# Changing a nanobody against Migration and invasion enhancer 1

The target is Migration and invasion enhancer 1 from Nematocera: MSQREELNQKPHVDIEYCNVCNSKPQCLELAGLIREQIPEAEVVCRTGRRGSFEVQINDTLVHSKLSSLAFPRYEEVVQNVRNARDGLPVNKVTEQPITDCVVQ

The starting nanobody, numbered sequentially along its chain: QVQLVESGGALVQPGGSLRLSCAASGFSISDYIMRWYRQAPGKEREWVAGIAAFTGQISYEDSVKGRFTISRDDARNTVYLQMNSLKPEDTAVYYCAAVGFEDESAFYAKYYWGQGTQVTVSS

Structure prediction before any mutation:
């Protein structure tokens, strides 16, 4: 009876996107990246509100374009899905794309 | 019809620099995730860097952060990898890849690969 065997959960990812904004390609790209790394994840891209790109993982909102006015960092979304698979907490995706220039 | 051709691989001393190029034909790089991978002898191919198609998000493998820079020129349909502060452990064949998610029902990554270019870092 291994603790690691009990940590394999099937994450559910819901991505609401704006069809009139032509954001479907961004949804497919993120969904593909998620499935590439977490094949057991269920990922749904669905049309919704104007200006939206809202990422929920197991019903927890981790990113809102309606609030942040930015697309999420894909690698942080993928890490959150991996955390959900492993029974770890999911966290809001950060909105700081310039931080790498400071950390040199 | 899709073709990726890498160039710029060479023998270089530790601490040196190289710029790899990946010229694409048969498709627009702006529609694909563009990535660099590398494969050292006897090792598995590993991801090095990538640039997302639509958001332009750039990411790097930890061991190359701060030393390598991926970029693209959509007008020339070309992706670059600027490699600085090269180390012997960077020795590998470097491959350019285009990754598309074309079929919603399958949700599979579809890879198009170049032939590779050899980078050798030795003192």
């Amino acid at each position: 009876m291994s603790q690691r065997e009990e940590l394999n959960q099937k994450p559910h990812v819901d991505i609401e996107y704006c069809n009139v904004c032509n954001s479907k390609p961004q949804c497919l790209e993120l969904a593909g990246l998620i499935r590439e790394q977490i094949p057991e994840a269920e990922v749904v891209c669905r049309t919704g509100r104007r200006g939206s790109f809202e990422v929920q993982i197991n019903d927890t909102l981790v990113h809102s374009k309606l609030s942040s006015l930015a697309f999420p960092r894909y690698e942080e979304v993928v890490q959150n899905v991996r955390n959900a698979r492993d029974g770890l907490p999911v966290n809001k995706v950060t909105e700081q794309p310039i931080t790498d220039c400071v950390v040199q | 019809q899709v073709q990726l051709v890498e160039s710029g691989g060479a023998l270089v001393q530790p601490g040196g620099s190289l710029r790899l190029s990946c010229a694409a034909s048969g498709f627009s790089i702006s529609d694909y995730i563009m990535r660099w991978y590398r494969q050292a002898p006897g090792k598995e191919r590993e991801w090095v860097a990538g640039i997302a198609a639509f958001t332009g998000q750039i990411s790097y493998e930890d061991s190359v952060k701060g030393r390598f820079t991926i970029s693209r020129d959509d007008a020339r349909n070309t992706v670059y990898l600027q490699m600085n502060s090269l180390k012997p452990e960077d020795t590998a064949v470097y491959y350019c890849a285009a990754v598309g998610f074309e079929d919603e029902s399958a949700f599979y990554a579809k890879y198009y690969w170049g032939q590779g270019t050899q980078v050798t870092v030795s003192s």

All structures here, and the effects of all changes, are computed predictions rather than measurements.

## F107D

What happens when aspartate replaces F107 in the binder's CDR3? The predicted effect is strongly negative. The phenylalanine rests against target R35, whereas this candidate cannot be placed reliably on the target. Aspartate could in principle pair with arginine, but the ring's broad nonpolar surface appears more useful. The starting design remains the incumbent, the best so far.

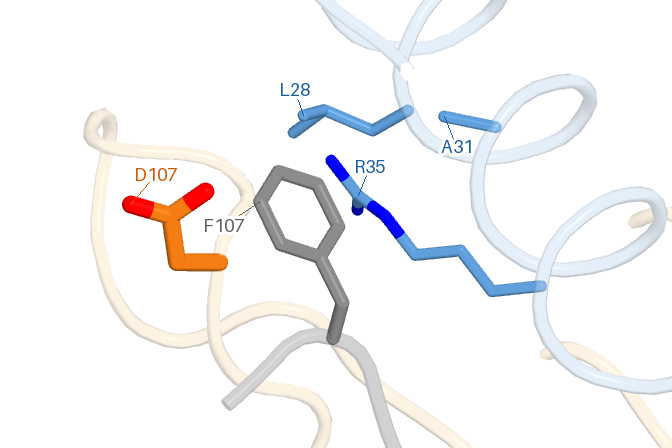
F107D beside target L28, A31 and R35, with the old side chain gray, the new one orange and target residues blue. These views use one predicted model apiece and draw its polar contacts as dashes; some don't hold up in repeat predictions, and the text doesn't count them.

## I33R, A53Y and Y111N

How does the binder fare with I33R in CDR1, A53Y in CDR2 and Y111N in CDR3? Together they are predicted to impair binding severely. In the incumbent, I33 touches target E29 and L33, the A53 backbone hydrogen-bonds to target E29, and Y111 hydrogen-bonds to target E36. The candidate has no dependable pose, and no single change can be blamed.

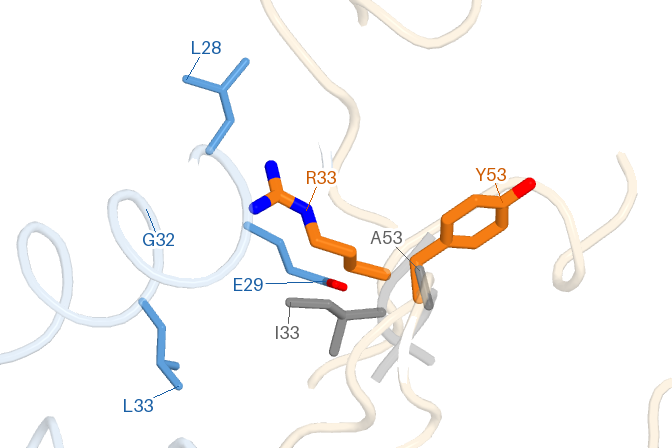
I33R and A53Y near target L28, E29, G32 and L33.

## A52V, F101Y and Y111M

What about A52V in CDR2 with F101Y and Y111M in CDR3? This candidate has a large negative predicted effect. Before the changes, A52 meets target Y74, F101 covers target E29 and G32, and Y111 bonds to target E36. Methionine lacks tyrosine's hydroxyl, which may contribute, but the new complex is too uncertain to interpret.

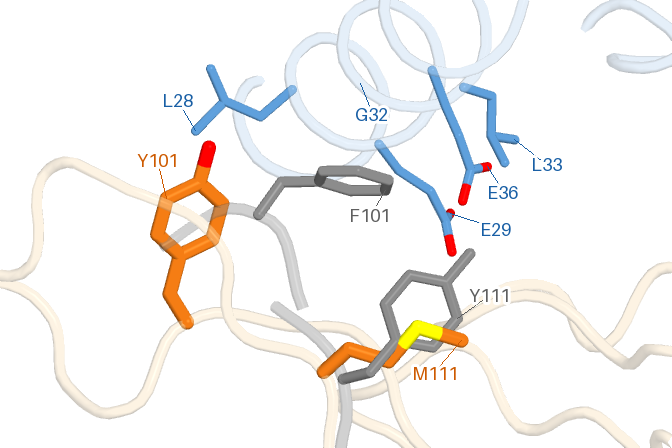
F101Y and Y111M laid onto the incumbent's pose, with target L28, E29, G32, L33 and E36.

## F107V and Y111F

Does CDR3 benefit from the nonpolar pair F107V and Y111F? No, the pair is predicted to impair binding greatly, and no trustworthy pose emerges. Valine offers less surface than the ring lying against target R35, while phenylalanine cannot reproduce Y111's hydrogen bond to target E36. Either loss could matter.

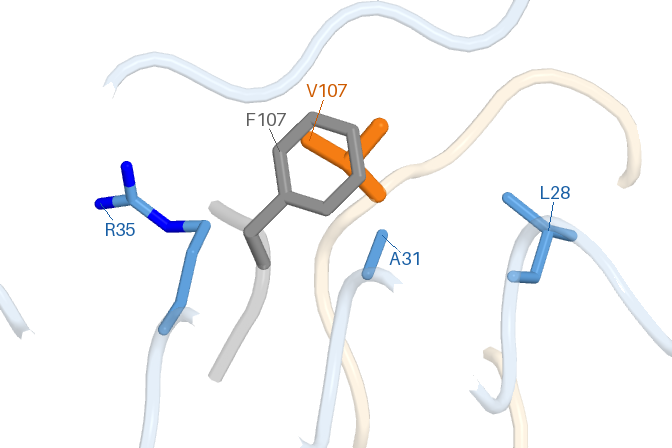
F107V with target L28, A31 and R35.

## R35H

What if the binder's own R35, in CDR1, becomes histidine? The predicted effect of R35H is sharply negative. The arginine forms a salt bridge with target E36, and with histidine the binder's placement becomes uncertain. Histidine is shorter and mostly uncharged at neutral pH, so this lone change suggests that reach and positive charge matter here.

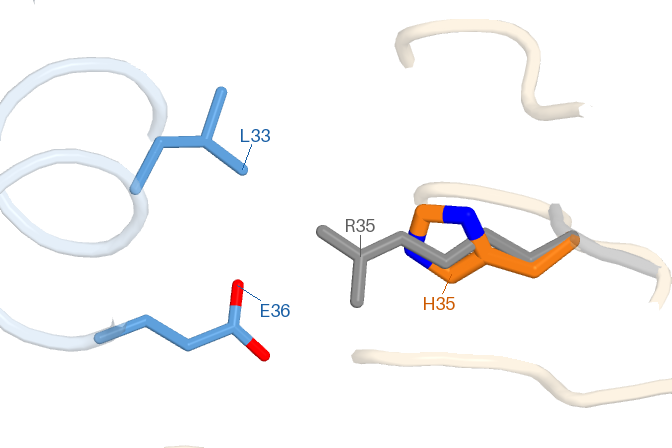
Binder R35H laid onto the incumbent's pose, with target L33 and E36.

## I33E, Q57N and F107D

How do I33E, Q57N and F107D, one in each CDR, act together? They are predicted to impair binding heavily, leaving no reliable complex. In the incumbent, Q57 hydrogen-bonds to the backbone of target P72 and Y74, which asparagine might not reach. I33E would also put an acid beside target E29. Still, F107D is damaging alone, so neither companion is shown to be harmful.

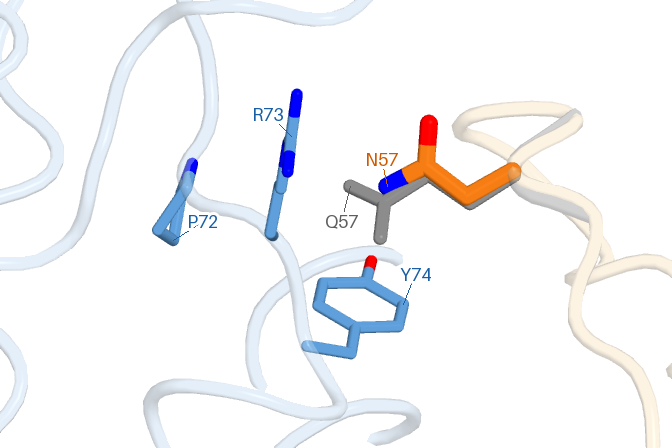
Q57N laid onto the incumbent's pose, with target P72, R73 and Y74.

## F101M, E104S and F107V

What follows from F101M, E104S and F107V in CDR3? The predicted effect is negative by a wide margin. The candidate gives up the rings that meet target E29, G32 and R35, along with the acid that pairs with target K24. Its pose is unresolved, and these losses cannot be weighed separately.

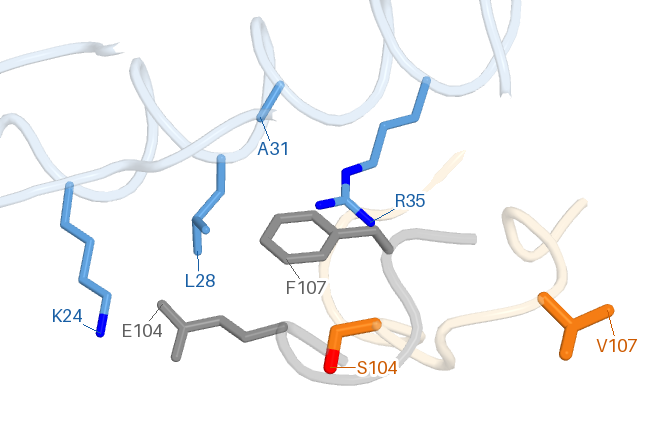
F107V and E104S laid onto the incumbent's pose, with target K24, L28, A31 and R35.

## A106N and Y108K

What do A106N and Y108K do in the same loop? They are predicted to improve binding, and this candidate replaces the starting design as incumbent. A106 only grazes target R35, whereas N106 makes a backbone hydrogen bond to it. Position 108 has no consistent contact before or after.

Nearby, binder D103 gains a salt bridge with target K24, and both D103 and F107 settle against target L28. The loop may be seated better as a whole, though the credit cannot be divided between the changes.

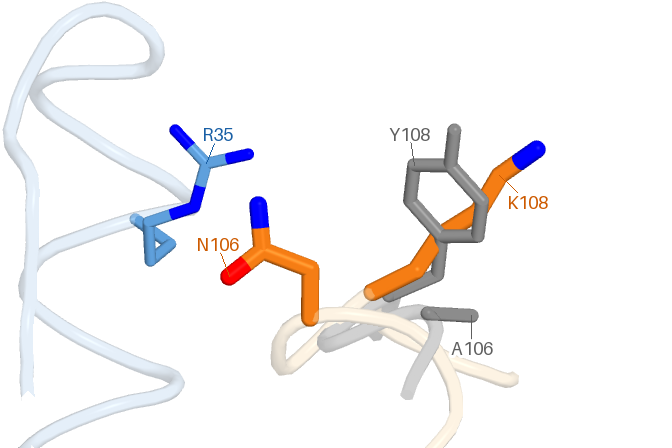
A106N and Y108K with target R35.

## N106E

Would an acid at binder position 106, through N106E, suit the site? It is predicted to impair binding, so asparagine stays. The backbone hydrogen bond to target R35 gives way to a salt bridge with the same residue. That exchange does not readily explain the decline, but it shows that a new charge pair is no guarantee of improvement.

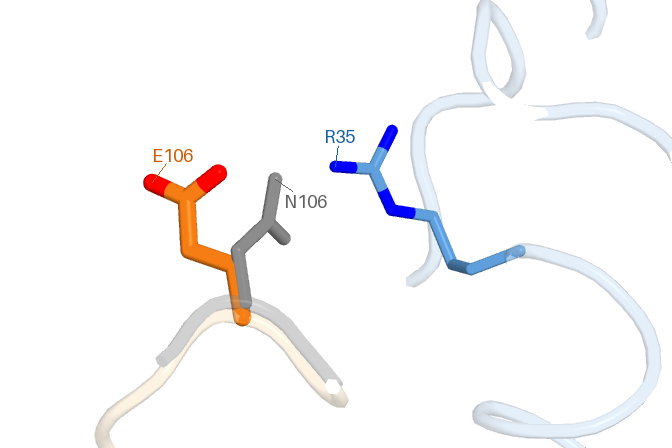
N106E with target R35.

## N106G and F107Y

How does CDR3 respond to N106G with F107Y? The predicted effect is strongly negative, with no dependable pose. The incumbent's F107 nestles among target L28, A31, R35, V43 and C45, a largely nonpolar patch where a hydroxyl may be awkward. Glycine could also loosen the backbone that bonds to target R35.

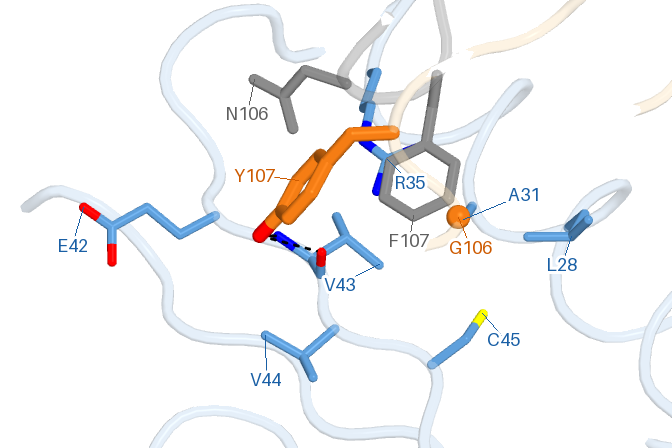
F107Y and N106G among target L28, A31, R35, E42, V43, V44 and C45.

## D103E

Does lengthening a CDR3 acid with D103E make a difference? Yes, the predicted effect is positive, and the change is carried forward. Both aspartate and glutamate form a salt bridge with target K24 and lean on target L28. The extra methylene may allow a more relaxed geometry, but the contacts themselves do not explain the gain.

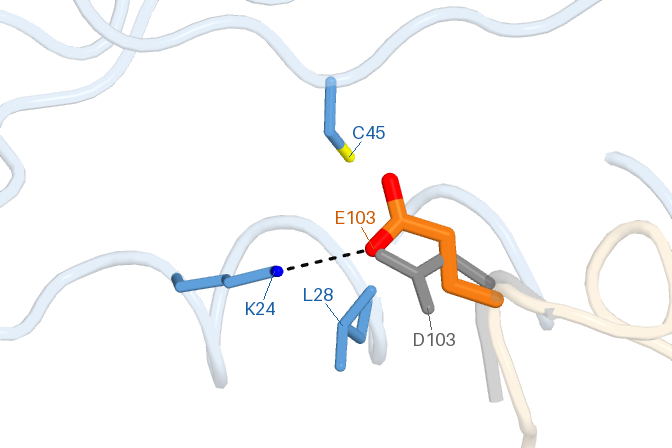
D103E with target K24, L28 and C45.

## A52F, G100K and A109P

What comes of A52F in CDR2 with G100K and A109P in CDR3? The combination is predicted to improve binding, and all three enter the incumbent. Where A52 reaches only target Y74, F52 also meets E29 and L33, plausibly filling space between the target's helices. Position 100 has no lasting contact in either form, and P109 loses alanine's faint touch on target E36.

Elsewhere, binder I33 parts from target L33, E103 parts from target L28, and N106 loses its bond to target R35. The new ring is a tempting explanation for the net gain, but it is not tested alone.

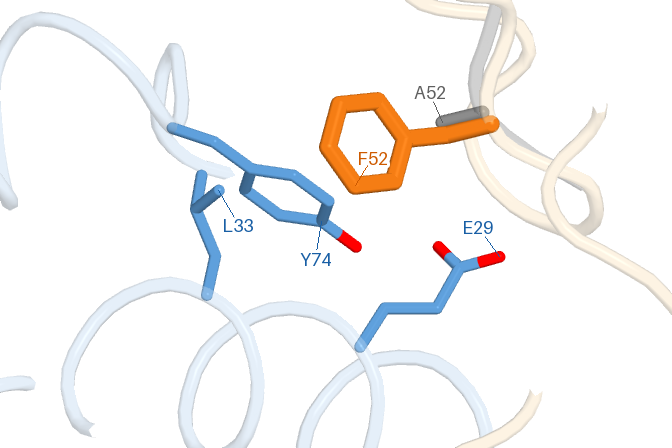
A52F with target E29, L33 and Y74.

## T55R and F101E

What if T55R in CDR2 and F101E in CDR3 add charges? A large negative effect is predicted, and the binder's position becomes uncertain. T55 lies against the rings of target F71 and Y74, while F101 covers target G32. Arginine may crowd the first site, and glutamate may be repelled by target E29 and E36 near the second.

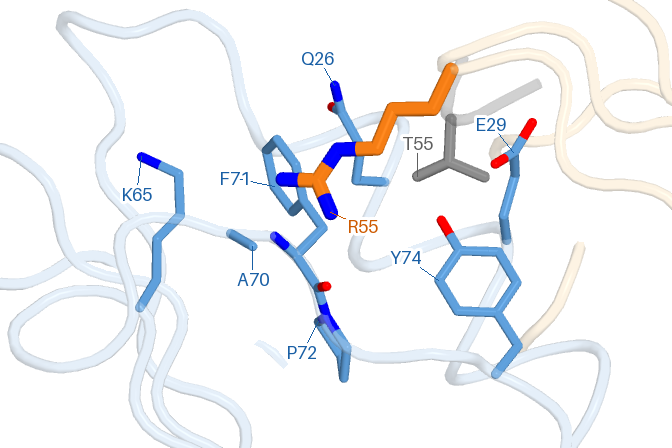
T55R laid onto the incumbent's pose, with target Q26, E29, K65, A70, F71, P72 and Y74.

## A53Y and T55E

How does CDR2 take A53Y and T55E? These changes are predicted to impair binding greatly. Y53 keeps the backbone bond to target E29, presses against target P25 and E29, and adds a hydrogen bond to P25's backbone. However, E55 retains only target F71, losing Y74, and neighboring binder F54 loses both its packing and its backbone bond with target E29. The disruption seems to outweigh the additions.

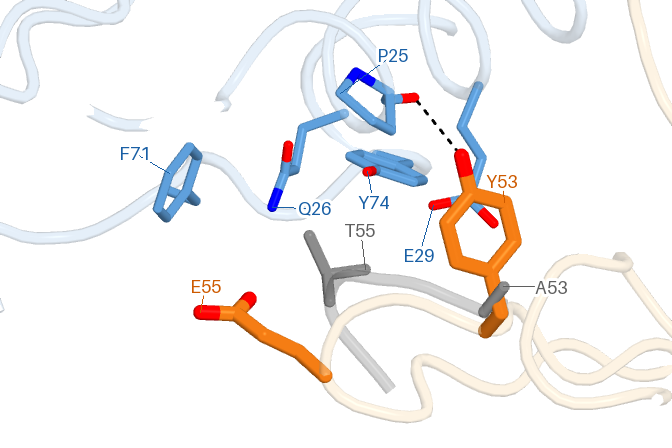
A53Y and T55E with target P25, Q26, E29, F71 and Y74.

## I33N and Q57V

What results from I33N in CDR1 and Q57V in CDR2? The predicted effect is severely negative. N33 loses isoleucine's contact with target E29. Valine's side chain cannot make glutamine's hydrogen bonds to the backbone of target P72 and Y74, and it merely brushes target V102. Binder T55 also leaves target Y74. Although N106 regains its bond to target R35 and P109 meets target E36, these gains apparently do not compensate.

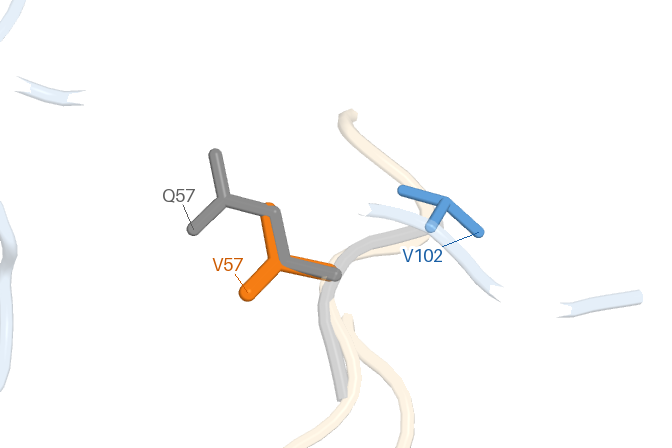
Q57V with target V102, the old binder laid onto the new pose.

## F101R

Is a positive charge, introduced by F101R, useful in CDR3? It is predicted to impair binding sharply, and no reliable pose remains. Target G32 has no side chain, leaving a flat spot on the helix for phenylalanine to cover. Arginine might be expected to suit the nearby acids, so the result suggests that the ring's fit matters more.

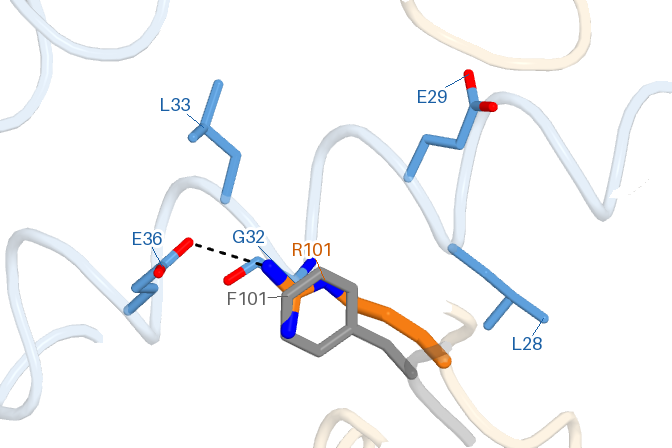
F101R with target L28, E29, G32, L33 and E36.

## P109A

What happens when P109A returns this CDR3 position to alanine? The predicted effect is about neutral, and the incumbent keeps proline. Neither residue holds a steady contact, although binder E103 regains its touch on target L28. Proline therefore seems unnecessary for the gain it accompanies alongside A52F and G100K.

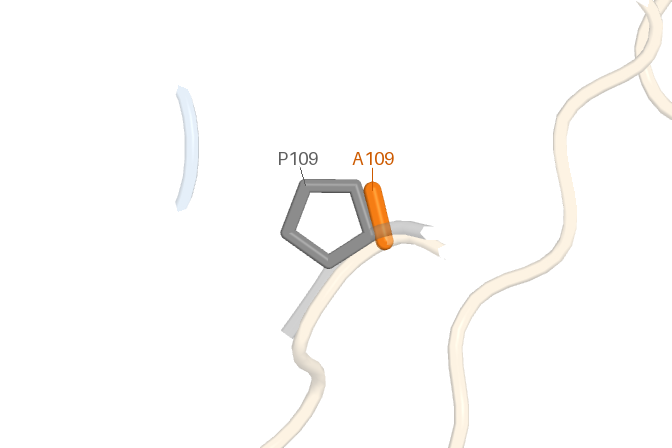
P109A, with no target residue close enough to be drawn.

## V99I, N106G and F107Y

How do N106G and F107Y fare on this incumbent when V99I joins them in CDR3? The predicted effect is negative. Position 99 still has no steady contact, and G106 skims target R35 much as asparagine does. Y107 keeps target L28, A31, R35 and V43 but loses C45, consistent with a poorer fit. The setback is milder than for the earlier pair, but the background differs too, so V99I cannot be credited.

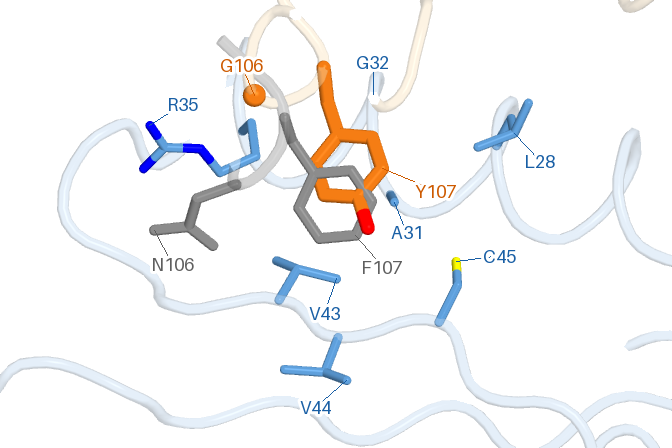
F107Y and N106G with target L28, A31, G32, R35, V43, V44 and C45.

## S59T

Does the methyl group added by S59T matter in CDR2? Predicted binding is essentially unchanged, and serine stays. Its hydrogen bond to target E75 becomes a packing contact with threonine, suggesting that either small side chain serves.

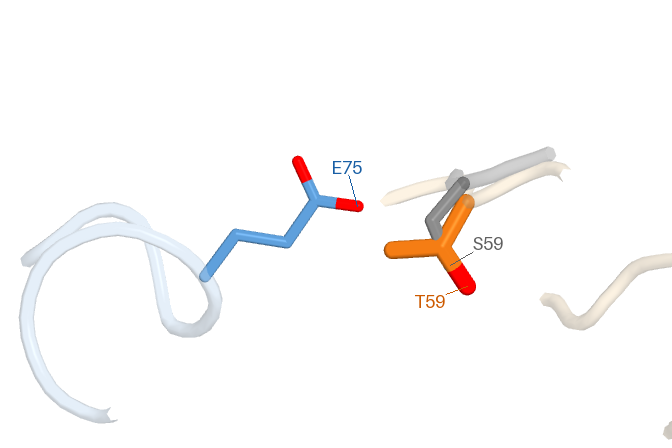
S59T with target E75.

## What the predictions favor

The best design carries A52F, G100K, D103E, A106N, Y108K and A109P. Its modelled interface is confident, and it is predicted to bind far better than the start.

Its sequence is: QVQLVESGGALVQPGGSLRLSCAASGFSISDYIMRWYRQAPGKEREWVAGIFAFTGQISYEDSVKGRFTISRDDARNTVYLQMNSLKPEDTAVYYCAAVKFEEESNFKPKYYWGQGTQVTVSS

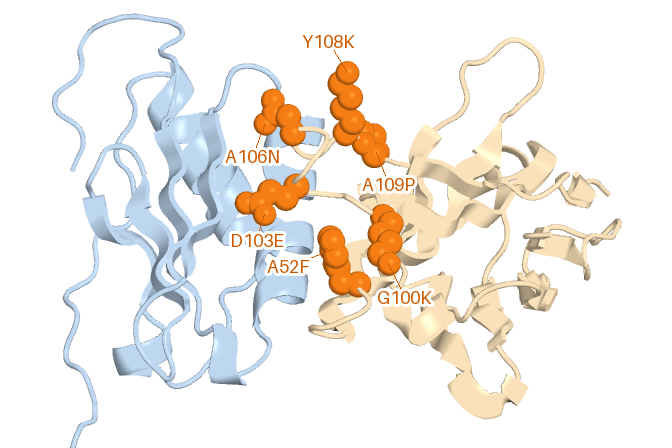
The whole final complex, with the target pale blue, the binder pale orange and side chains that differ from the start as orange spheres.

The predictions favor phenylalanines along the target helix that runs from K24 to E36. Binder F54 meets target P25, Q26 and E29, F52 spans target E29, L33 and Y74, and F101 covers target G32. Binder F107 occupies the patch formed by target L28, A31, R35, V43 and C45. Single changes give the clearest support for F101 and F107.

Around these rings, the favored polar residues have reach and matching chemistry: arginine at binder position 35 for target E36, and glutamate at 103 for target K24. Binder Y111 bonds to target E36 and Q57 to the backbone of target P72 and Y74, while compact T55 fits against target F71 and Y74. Binder I33 and the backbones of A53 and F54 engage target E29. Of these, I33, A53, T55, Q57 and Y111 are changed only in combinations and F54 not at all, so their individual importance is less certain.

The predictions disfavor charges in place of F101 or F107, histidine at binder position 35, glutamate at 106, and combinations that strip hydrogen bonds from 57 or 111. They leave room for serine or threonine at 59, and for proline or alanine at 109.